# Designing a minibinder against a Peribacillus hydrolase

The binder covered a surface made of an exposed strand edge, the loop that follows it, and several flanking helices. This surface belongs to the target, an SGNH/GDSL hydrolase family protein from Peribacillus. Every structure and binding outcome described here was computed rather than measured.

Target sequence: MKEEEKEEREALIQSLKPENNKQQPLIDYLYYMSLTHDRVIVSLVGSNGTSGTGASKTSNSWAGRLEKSLRTDRDDLETLSFINYGHEGYSIEDLIKGKKIEAVIQDNPDLIIFENSLINNHYQTLSLEQTKKDLESIKTKLQKELPNAKILIISPSPVANGKTENSLGLNYLDYIHASEQVINTNK

Starting binder, 65 residues: MEIILLIFHEDGSLEIKEAPAEDIISFDVDDDDDNLSAYVKHNGKEYIRVNDSNPEEATLIFKII

A model of the two together, with the target as the first chain:
Amino acid sequence: MKEEEKEEREALIQSLKPENNKQQPLIDYLYYMSLTHDRVIVSLVGSNGTSGTGASKTSNSWAGRLEKSLRTDRDDLETLSFINYGHEGYSIEDLIKGKKIEAVIQDNPDLIIFENSLINNHYQTLSLEQTKKDLESIKTKLQKELPNAKILIISPSPVANGKTENSLGLNYLDYIHASEQVINTNK
Amino acid sequence: MEIILLIFHEDGSLEIKEAPAEDIISFDVDDDDDNLSAYVKHNGKEYIRVNDSNPEEATLIFKII
Repeated sequence: MKEEEKEEREALIQSLKPENNKQQPLIDYLYYMSLTHDRVIVSLVGSNGTSGTGASKTSNSWAGRLEKSLRTDRDDLETLSFINYGHEGYSIEDLIKGKKIEAVIQDNPDLIIFENSLINNHYQTLSLEQTKKDLESIKTKLQKELPNAKILIISPSPVANGKTENSLGLNYLDYIHASEQVINTNK
Repeated sequence: MEIILLIFHEDGSLEIKEAPAEDIISFDVDDDDDNLSAYVKHNGKEYIRVNDSNPEEATLIFKII
């Protein structure tokens, strides 16, 4: 590499450093990580949508489309490595009991995208208090154990029959509102 | 910045919009078919999270924590 190219690359990396870019766009964060690390780990965590349930094929799920758009269709983010912890039918409690959050932490990801899996909490008739407790536990644990990772939470999935009540007399919107009490609290 | 919109266009391109905190994610149940959807208004334009299983245009709405 010629000396000019090395200096240009180092200047580019310096300009992208997170500490030099307040409110850094997500793409710039990922690009910086790709320039400074051999592998950039993106962990996808959730249930039906994350696993690809309902998609015509896995590549058409939100997770497949994201991987295609960020890694496959670009030539500057090829070092991104996607790890998918999508488990069809899992409630938020199931993610905890199945030790999936610990597995994510052990991978030491740079970006975590968490599907707020309230459909399964509603179907399994988990209480709103248990739902809030589990979400708070996951949020706190990820922030404590992975303080340098970016954490994104997907808004709750669209559903048919949004007014249907489970055996606790609760509809899907009740779970959404409960989750907002945890997620909308800034640290 | 608190909200990220990832918009998958029909041609396969990805558009990323990063929205300020005052842009609110809201949820609405259609009285005619009981479907619940998530949406946000950003710069006078409304984005709705729709069917993840369709390769047509769709929007993912994220909150950063």

Each step applied several changes to the current lead, the best design up to that point. Changes were always in the binder, and residues are the binder's unless marked as the target's.

## The terminal strand and the loop before it

Step 1 combined I4V, V50S and K63Y. Ile4 had rested on target Leu26 and Leu152, Val50 had grazed target Pro158, and Lys63 had hydrogen-bonded to target Asn184. Once these changes were made, the predicted interaction was strengthened, and this design became the current lead. Tyr63 kept the backbone pairing with target Ile153 and packed against target Ile153 and Ile183, while Val4 made no lasting contact. An aromatic ring may suit that nonpolar patch, though no change was tested alone.

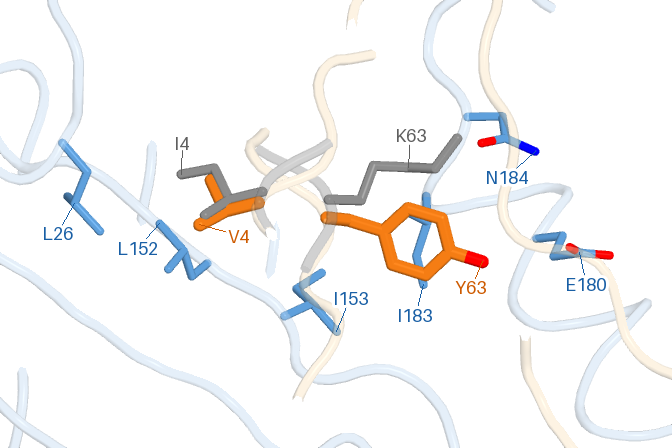
K63Y and I4V near target Leu26, Ile153 and Ile183, with old side chains gray, new ones orange and target residues blue. Each close-up shows one of several predicted models, with close polar atoms joined by dashes; a bond that most other predictions lack is treated as absent in the text.

Step 2 made N51D, S53E and I65V. Asn51 had touched target Pro158, Ser53 had brushed target Ser56, and Ile65 had lain against target Lys139, Ile151 and Ile153. The result was predicted to be a better binder and became the current lead. Val65 kept the same partners, Asp51 hydrogen-bonded through its backbone to target Arg65, and Glu53 bonded to target Ser56. Glutamate's longer reach may have helped anchor the loop.

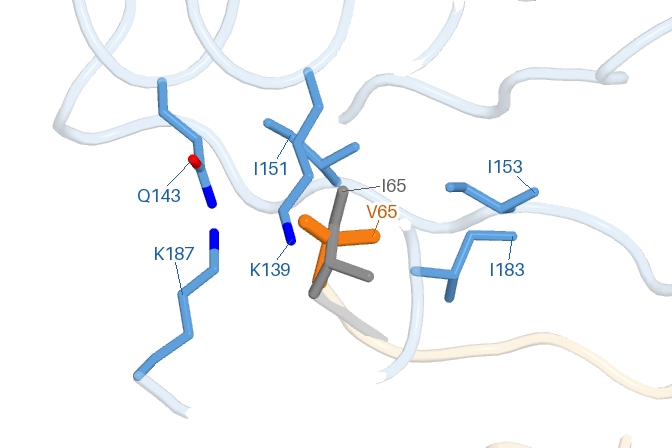
I65V beside target Lys139, Ile151 and Ile153.

## Around the target's Ser155

Step 3 tried E18D, N35D and I61K. Glu18 had contacted target Pro25 and Leu26, Asn35 had skimmed target Val159, and Ile61 had packed and hydrogen-bonded against target Ser155. The computed verdict was much worse binding. Asp18 and Asp35 behaved like their predecessors, but Lys61 lost steady contact, suggesting disturbed strand pairing.

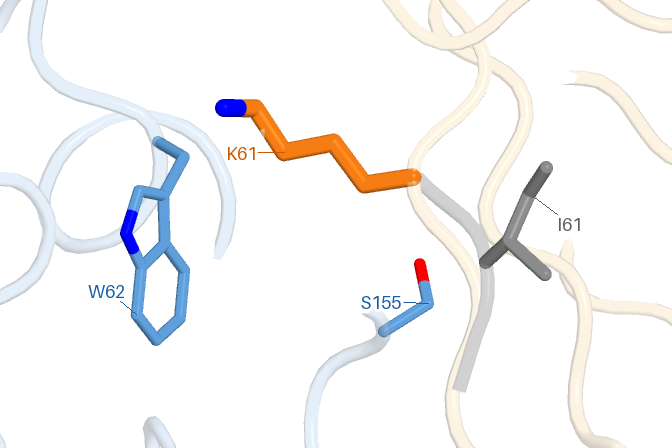
I61K near target Trp62 and Ser155.

Step 4 repeated E18D and I61K with D28I, at a position lacking stable contact. With these in place, the modelled interaction was badly undermined. Ile28 grazed target Leu173 and Ile176, and this time Lys61 retained its bonds to target Ser155. Some packing shifted elsewhere, but the contacts did not clearly explain the loss.

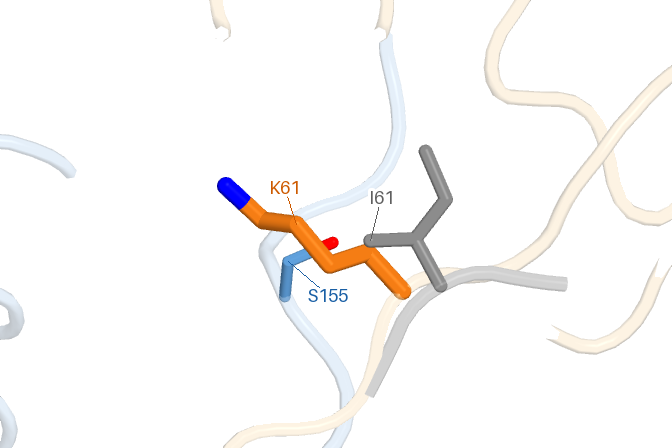
I61K beside target Ser155.

Step 5 joined I61K to H9R and R49K. His9 had no regular partner, whereas Arg49 had lain along target Ile154, Ser157 and Pro158 and bonded to the backbone of target Ser155. Against the current lead, this was predicted to be a far poorer binder. No reliable binding arrangement emerged, so there were no contacts to interpret.

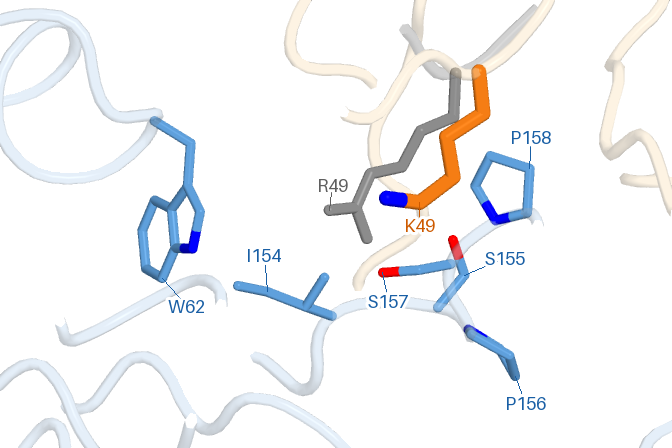
R49K with target Ile154 through Pro158.

Step 6 used R49K and I61K with L14V, where Leu14 had touched target Ser69. Predicted binding worsened greatly. Val14 added helix contacts, but Lys49 lacked the bond to target Ser155 and Lys61 scarcely reached the target strand. Lysine preserves arginine's charge, so the shape and hydrogen bonding of the guanidinium group may matter at position 49.

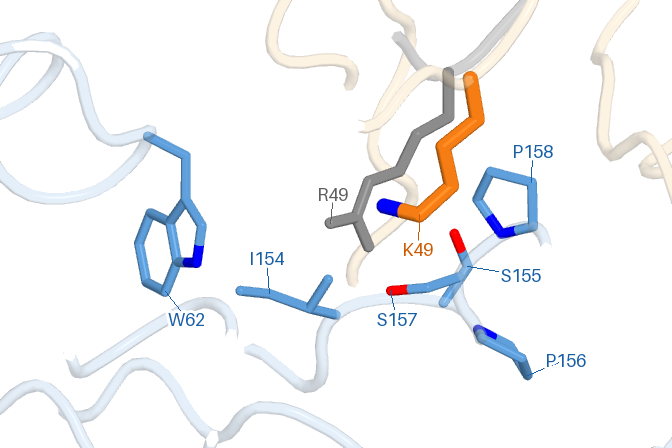
R49K near target Ser155, Ser157 and Pro158.

Step 7 introduced D30L, E53Q and I61Y. Asp30 had brushed target Lys163, Glu53 had bonded to target Ser56, and Ile61 had paired with target Ser155. After these changes, the computed interaction was much weaker. Leu30 made no stable contact, Gln53 bonded to target Asn60 instead, and Tyr61 kept the pairing. The lost loop bonds or tyrosine's bulk could have been responsible.

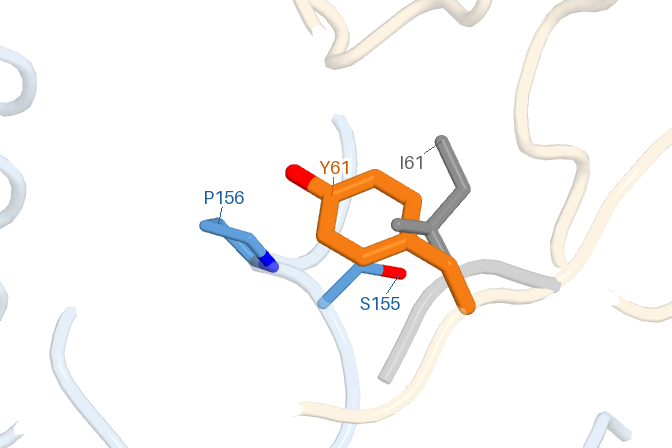
I61Y beside target Ser155 and Pro156.

Step 8 made D34M, I61Q and Y63I. Asp34 had lain along target Asn161 to Lys163, Ile61 against target Ser155, and Tyr63 against target Ile153 and Ile183, with a hydrogen bond to target Glu180. The prediction was a much poorer binder. Backbone pairing survived at all three positions, but Gln61 stopped packing, Ile63 packed only on target Ile183, and Asp31 lost its salt bridge to target Lys163. Backbone bonds alone were apparently insufficient.

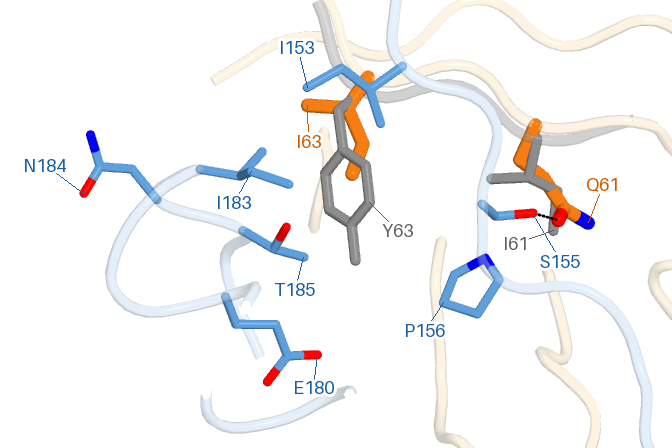
Y63I and I61Q near target Ile153, Ser155, Glu180 and Ile183.

Step 9 combined R49N, D51E and I61V. Arg49 and Ile61 had both bonded to target Ser155, and Asp51 to target Arg65. In the model, binding worsened sharply. Val61 stayed paired, Glu51 moved to target Pro158 and Val159, and Asn49 touched only target Pro158, probably being too short to replace arginine.

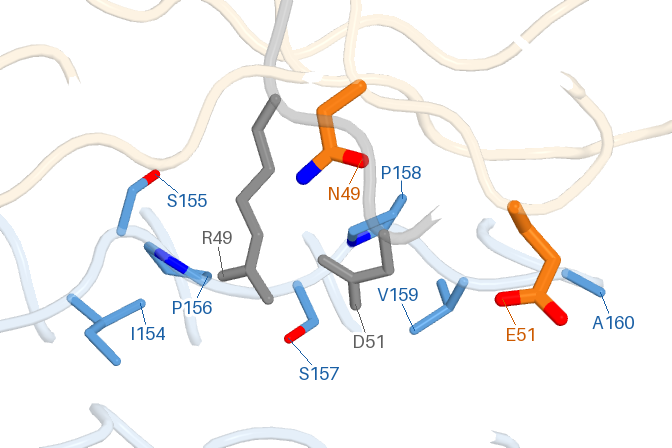
R49N and D51E along target Ile154 through Ala160.

Step 10 tried A38N, R49V and L60M. Ala38 had grazed target Ser155 and Pro156, Arg49 had stretched along the same segment, and Leu60 had leaned on target Trp62. Once they were made, the expected interaction was severely undermined. Asn38 remained marginal and Met60 added target Ile154, but Val49 retained only target Pro158, again suggesting a need for arginine's reach.

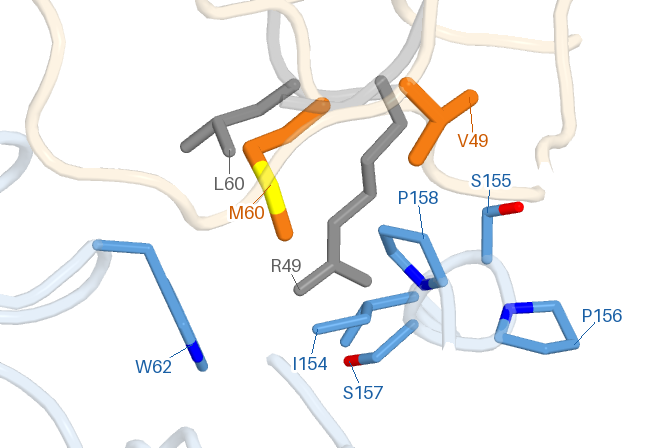
R49V and L60M near target Trp62, Ile154 and Pro158.

## The target's loop and the surrounding nonpolar patches

Step 11 made I25M, D34E and L60F. Ile25 had touched target Ser155, Asp34 target Asn161 to Lys163, and Leu60 target Trp62. This was predicted to leave a poorer binder than the current lead, though by less than the preceding steps. Met25 lost contact, Glu34 left target Asn161, and Phe60 reached target Arg65. Hydrogen bonds from binder residues 51 to 53 disappeared, perhaps because the ring crowded that loop.

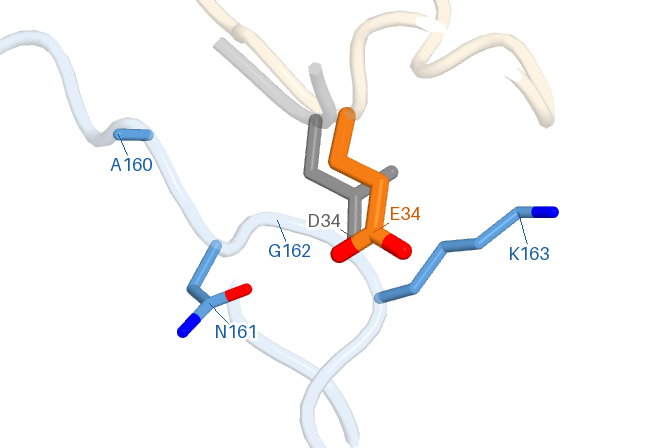
D34E beside target Ala160 through Lys163.

Step 12 brought I25E, A38G and R49K, replacing three residues that had met target Ser155, Ala38 only lightly. Computed binding was far worse. Glu25 had no lasting partner, Gly38 skimmed target Pro158, and Lys49 packed on that proline alone. Ile61 was unchanged here, which added to the suspicion that lysine was a poor substitute at position 49.

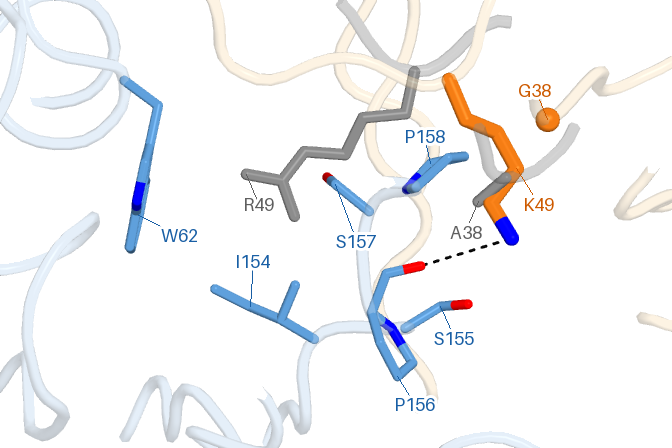
R49K and A38G near target Ser155 through Pro158.

Step 13 combined L6T, D34E and L36Q. Leu6 had touched target Leu66, and Asp34 had paired with target Gly162. Leu36 had paired with target Val159 while nestling against target Tyr172, Leu173 and Ile176. With these changes, the predicted interaction weakened greatly. All three new residues made only glancing contacts. Polar glutamine in a nonpolar patch plausibly loosened the neighbouring backbone pairing too.

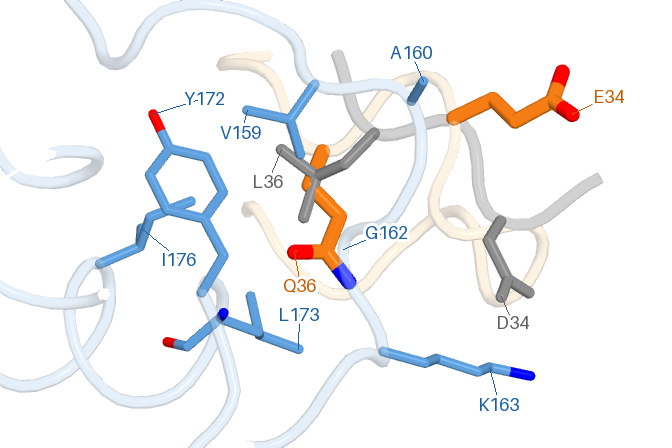
L36Q and D34E near target Val159, Gly162, Tyr172 and Ile176.

Step 14 made L6I, F8M and F27I. Leu6 had met target Leu66, Phe8 target Arg65 and Ser69, and Phe27 target Pro156, Leu173 and Ile176. The design was predicted to bind about as well as the current lead, which was retained. The replacements kept those partners, except that Ile27 missed target Leu173. These sites seemed to accept other hydrophobic shapes.

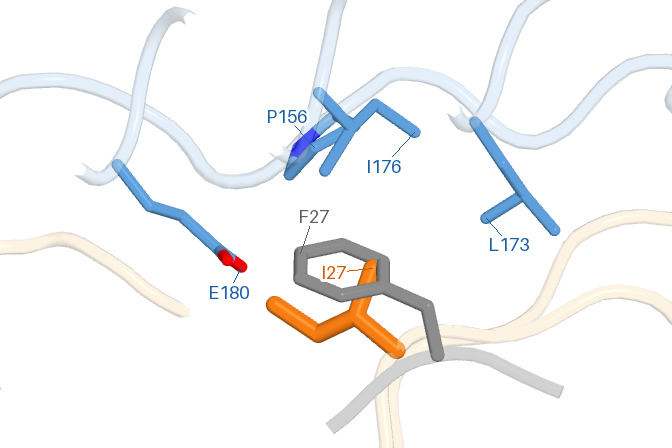
F27I near target Pro156, Leu173 and Ile176.

Step 15 tried V29T, D34N and F62P. Val29 and Asp34 had packed against target Lys163, and Phe62 had covered target Ile113 and Leu152 to Ile154. The modelled verdict was much worse binding. Thr29 and Asn34 largely let go, and Pro62 kept only target Leu152 and Ile154. Proline is smaller and lacks a backbone NH, so it probably compromised both the packing and the strand.

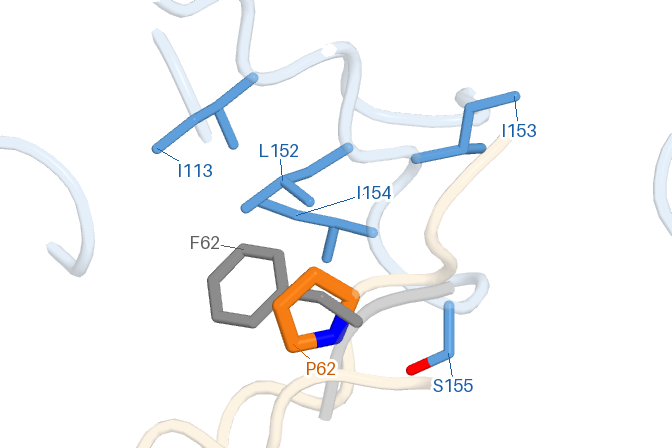
F62P against target Ile113, Leu152 and Ile154.

Step 16 introduced V4S, I25L and R49T. Val4 had brushed target Leu26 and Leu152, while Ile25 and Arg49 had engaged target Ser155. Once these were made, the computed interaction was heavily undermined. Ser4 and Leu25 had no stable partners, and Thr49 only grazed the target, consistent with the other short replacements for arginine.

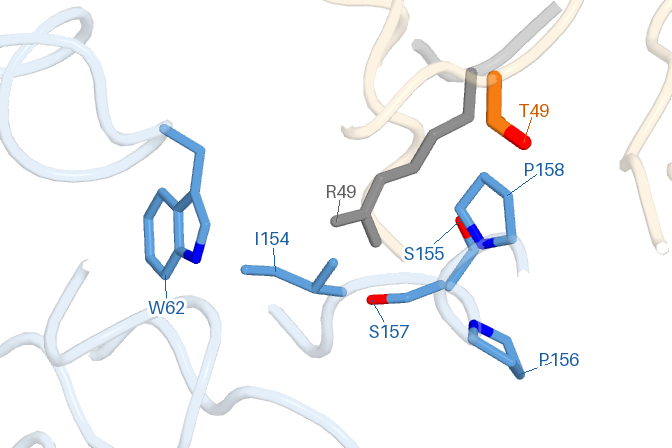
R49T near target Ser155 and Pro158.

## The whole interface

The best design came from step 2 and carried I4V, V50S, N51D, S53E, K63Y and I65V. It was predicted to bind far better than the starting design, with a confidently modelled interface.

Final binder: MEIVLLIFHEDGSLEIKEAPAEDIISFDVDDDDDNLSAYVKHNGKEYIRSDDENPEEATLIFYIV

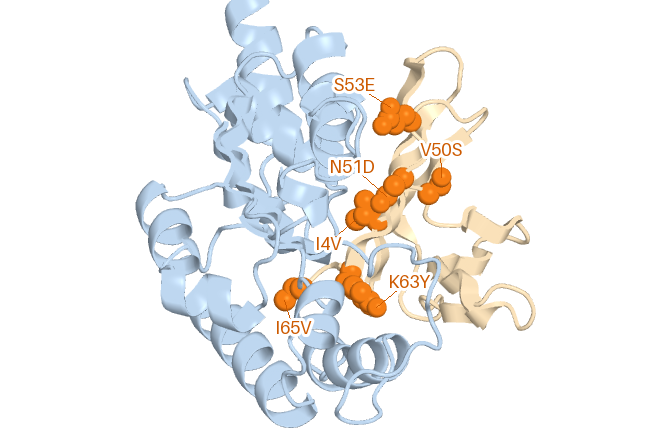
The final complex, with the target pale blue, the binder pale orange and side chains that differ from the start as orange spheres.

The predictions favored a binder strand, residues 61 to 65, paired with target Ile151 to Ser155 and backed by side-chain packing: isoleucine at 61, a large hydrophobic residue at 62 and tyrosine at 63. They also favored arginine at 49 along the target loop, leucine at 36 against the helix, aspartate at 34, and glutamate at 53 reaching target Ser56. Positions 6, 8 and 27 tolerated the hydrophobic alternatives tried.

Designs fared worse in the predictions when they replaced Arg49 or Ile61, even conservatively, or carried a polar residue at 36 or proline at 62. Because changes always came in groups, each of these preferences remains an inference, best supported at the repeatedly varied positions 49 and 61.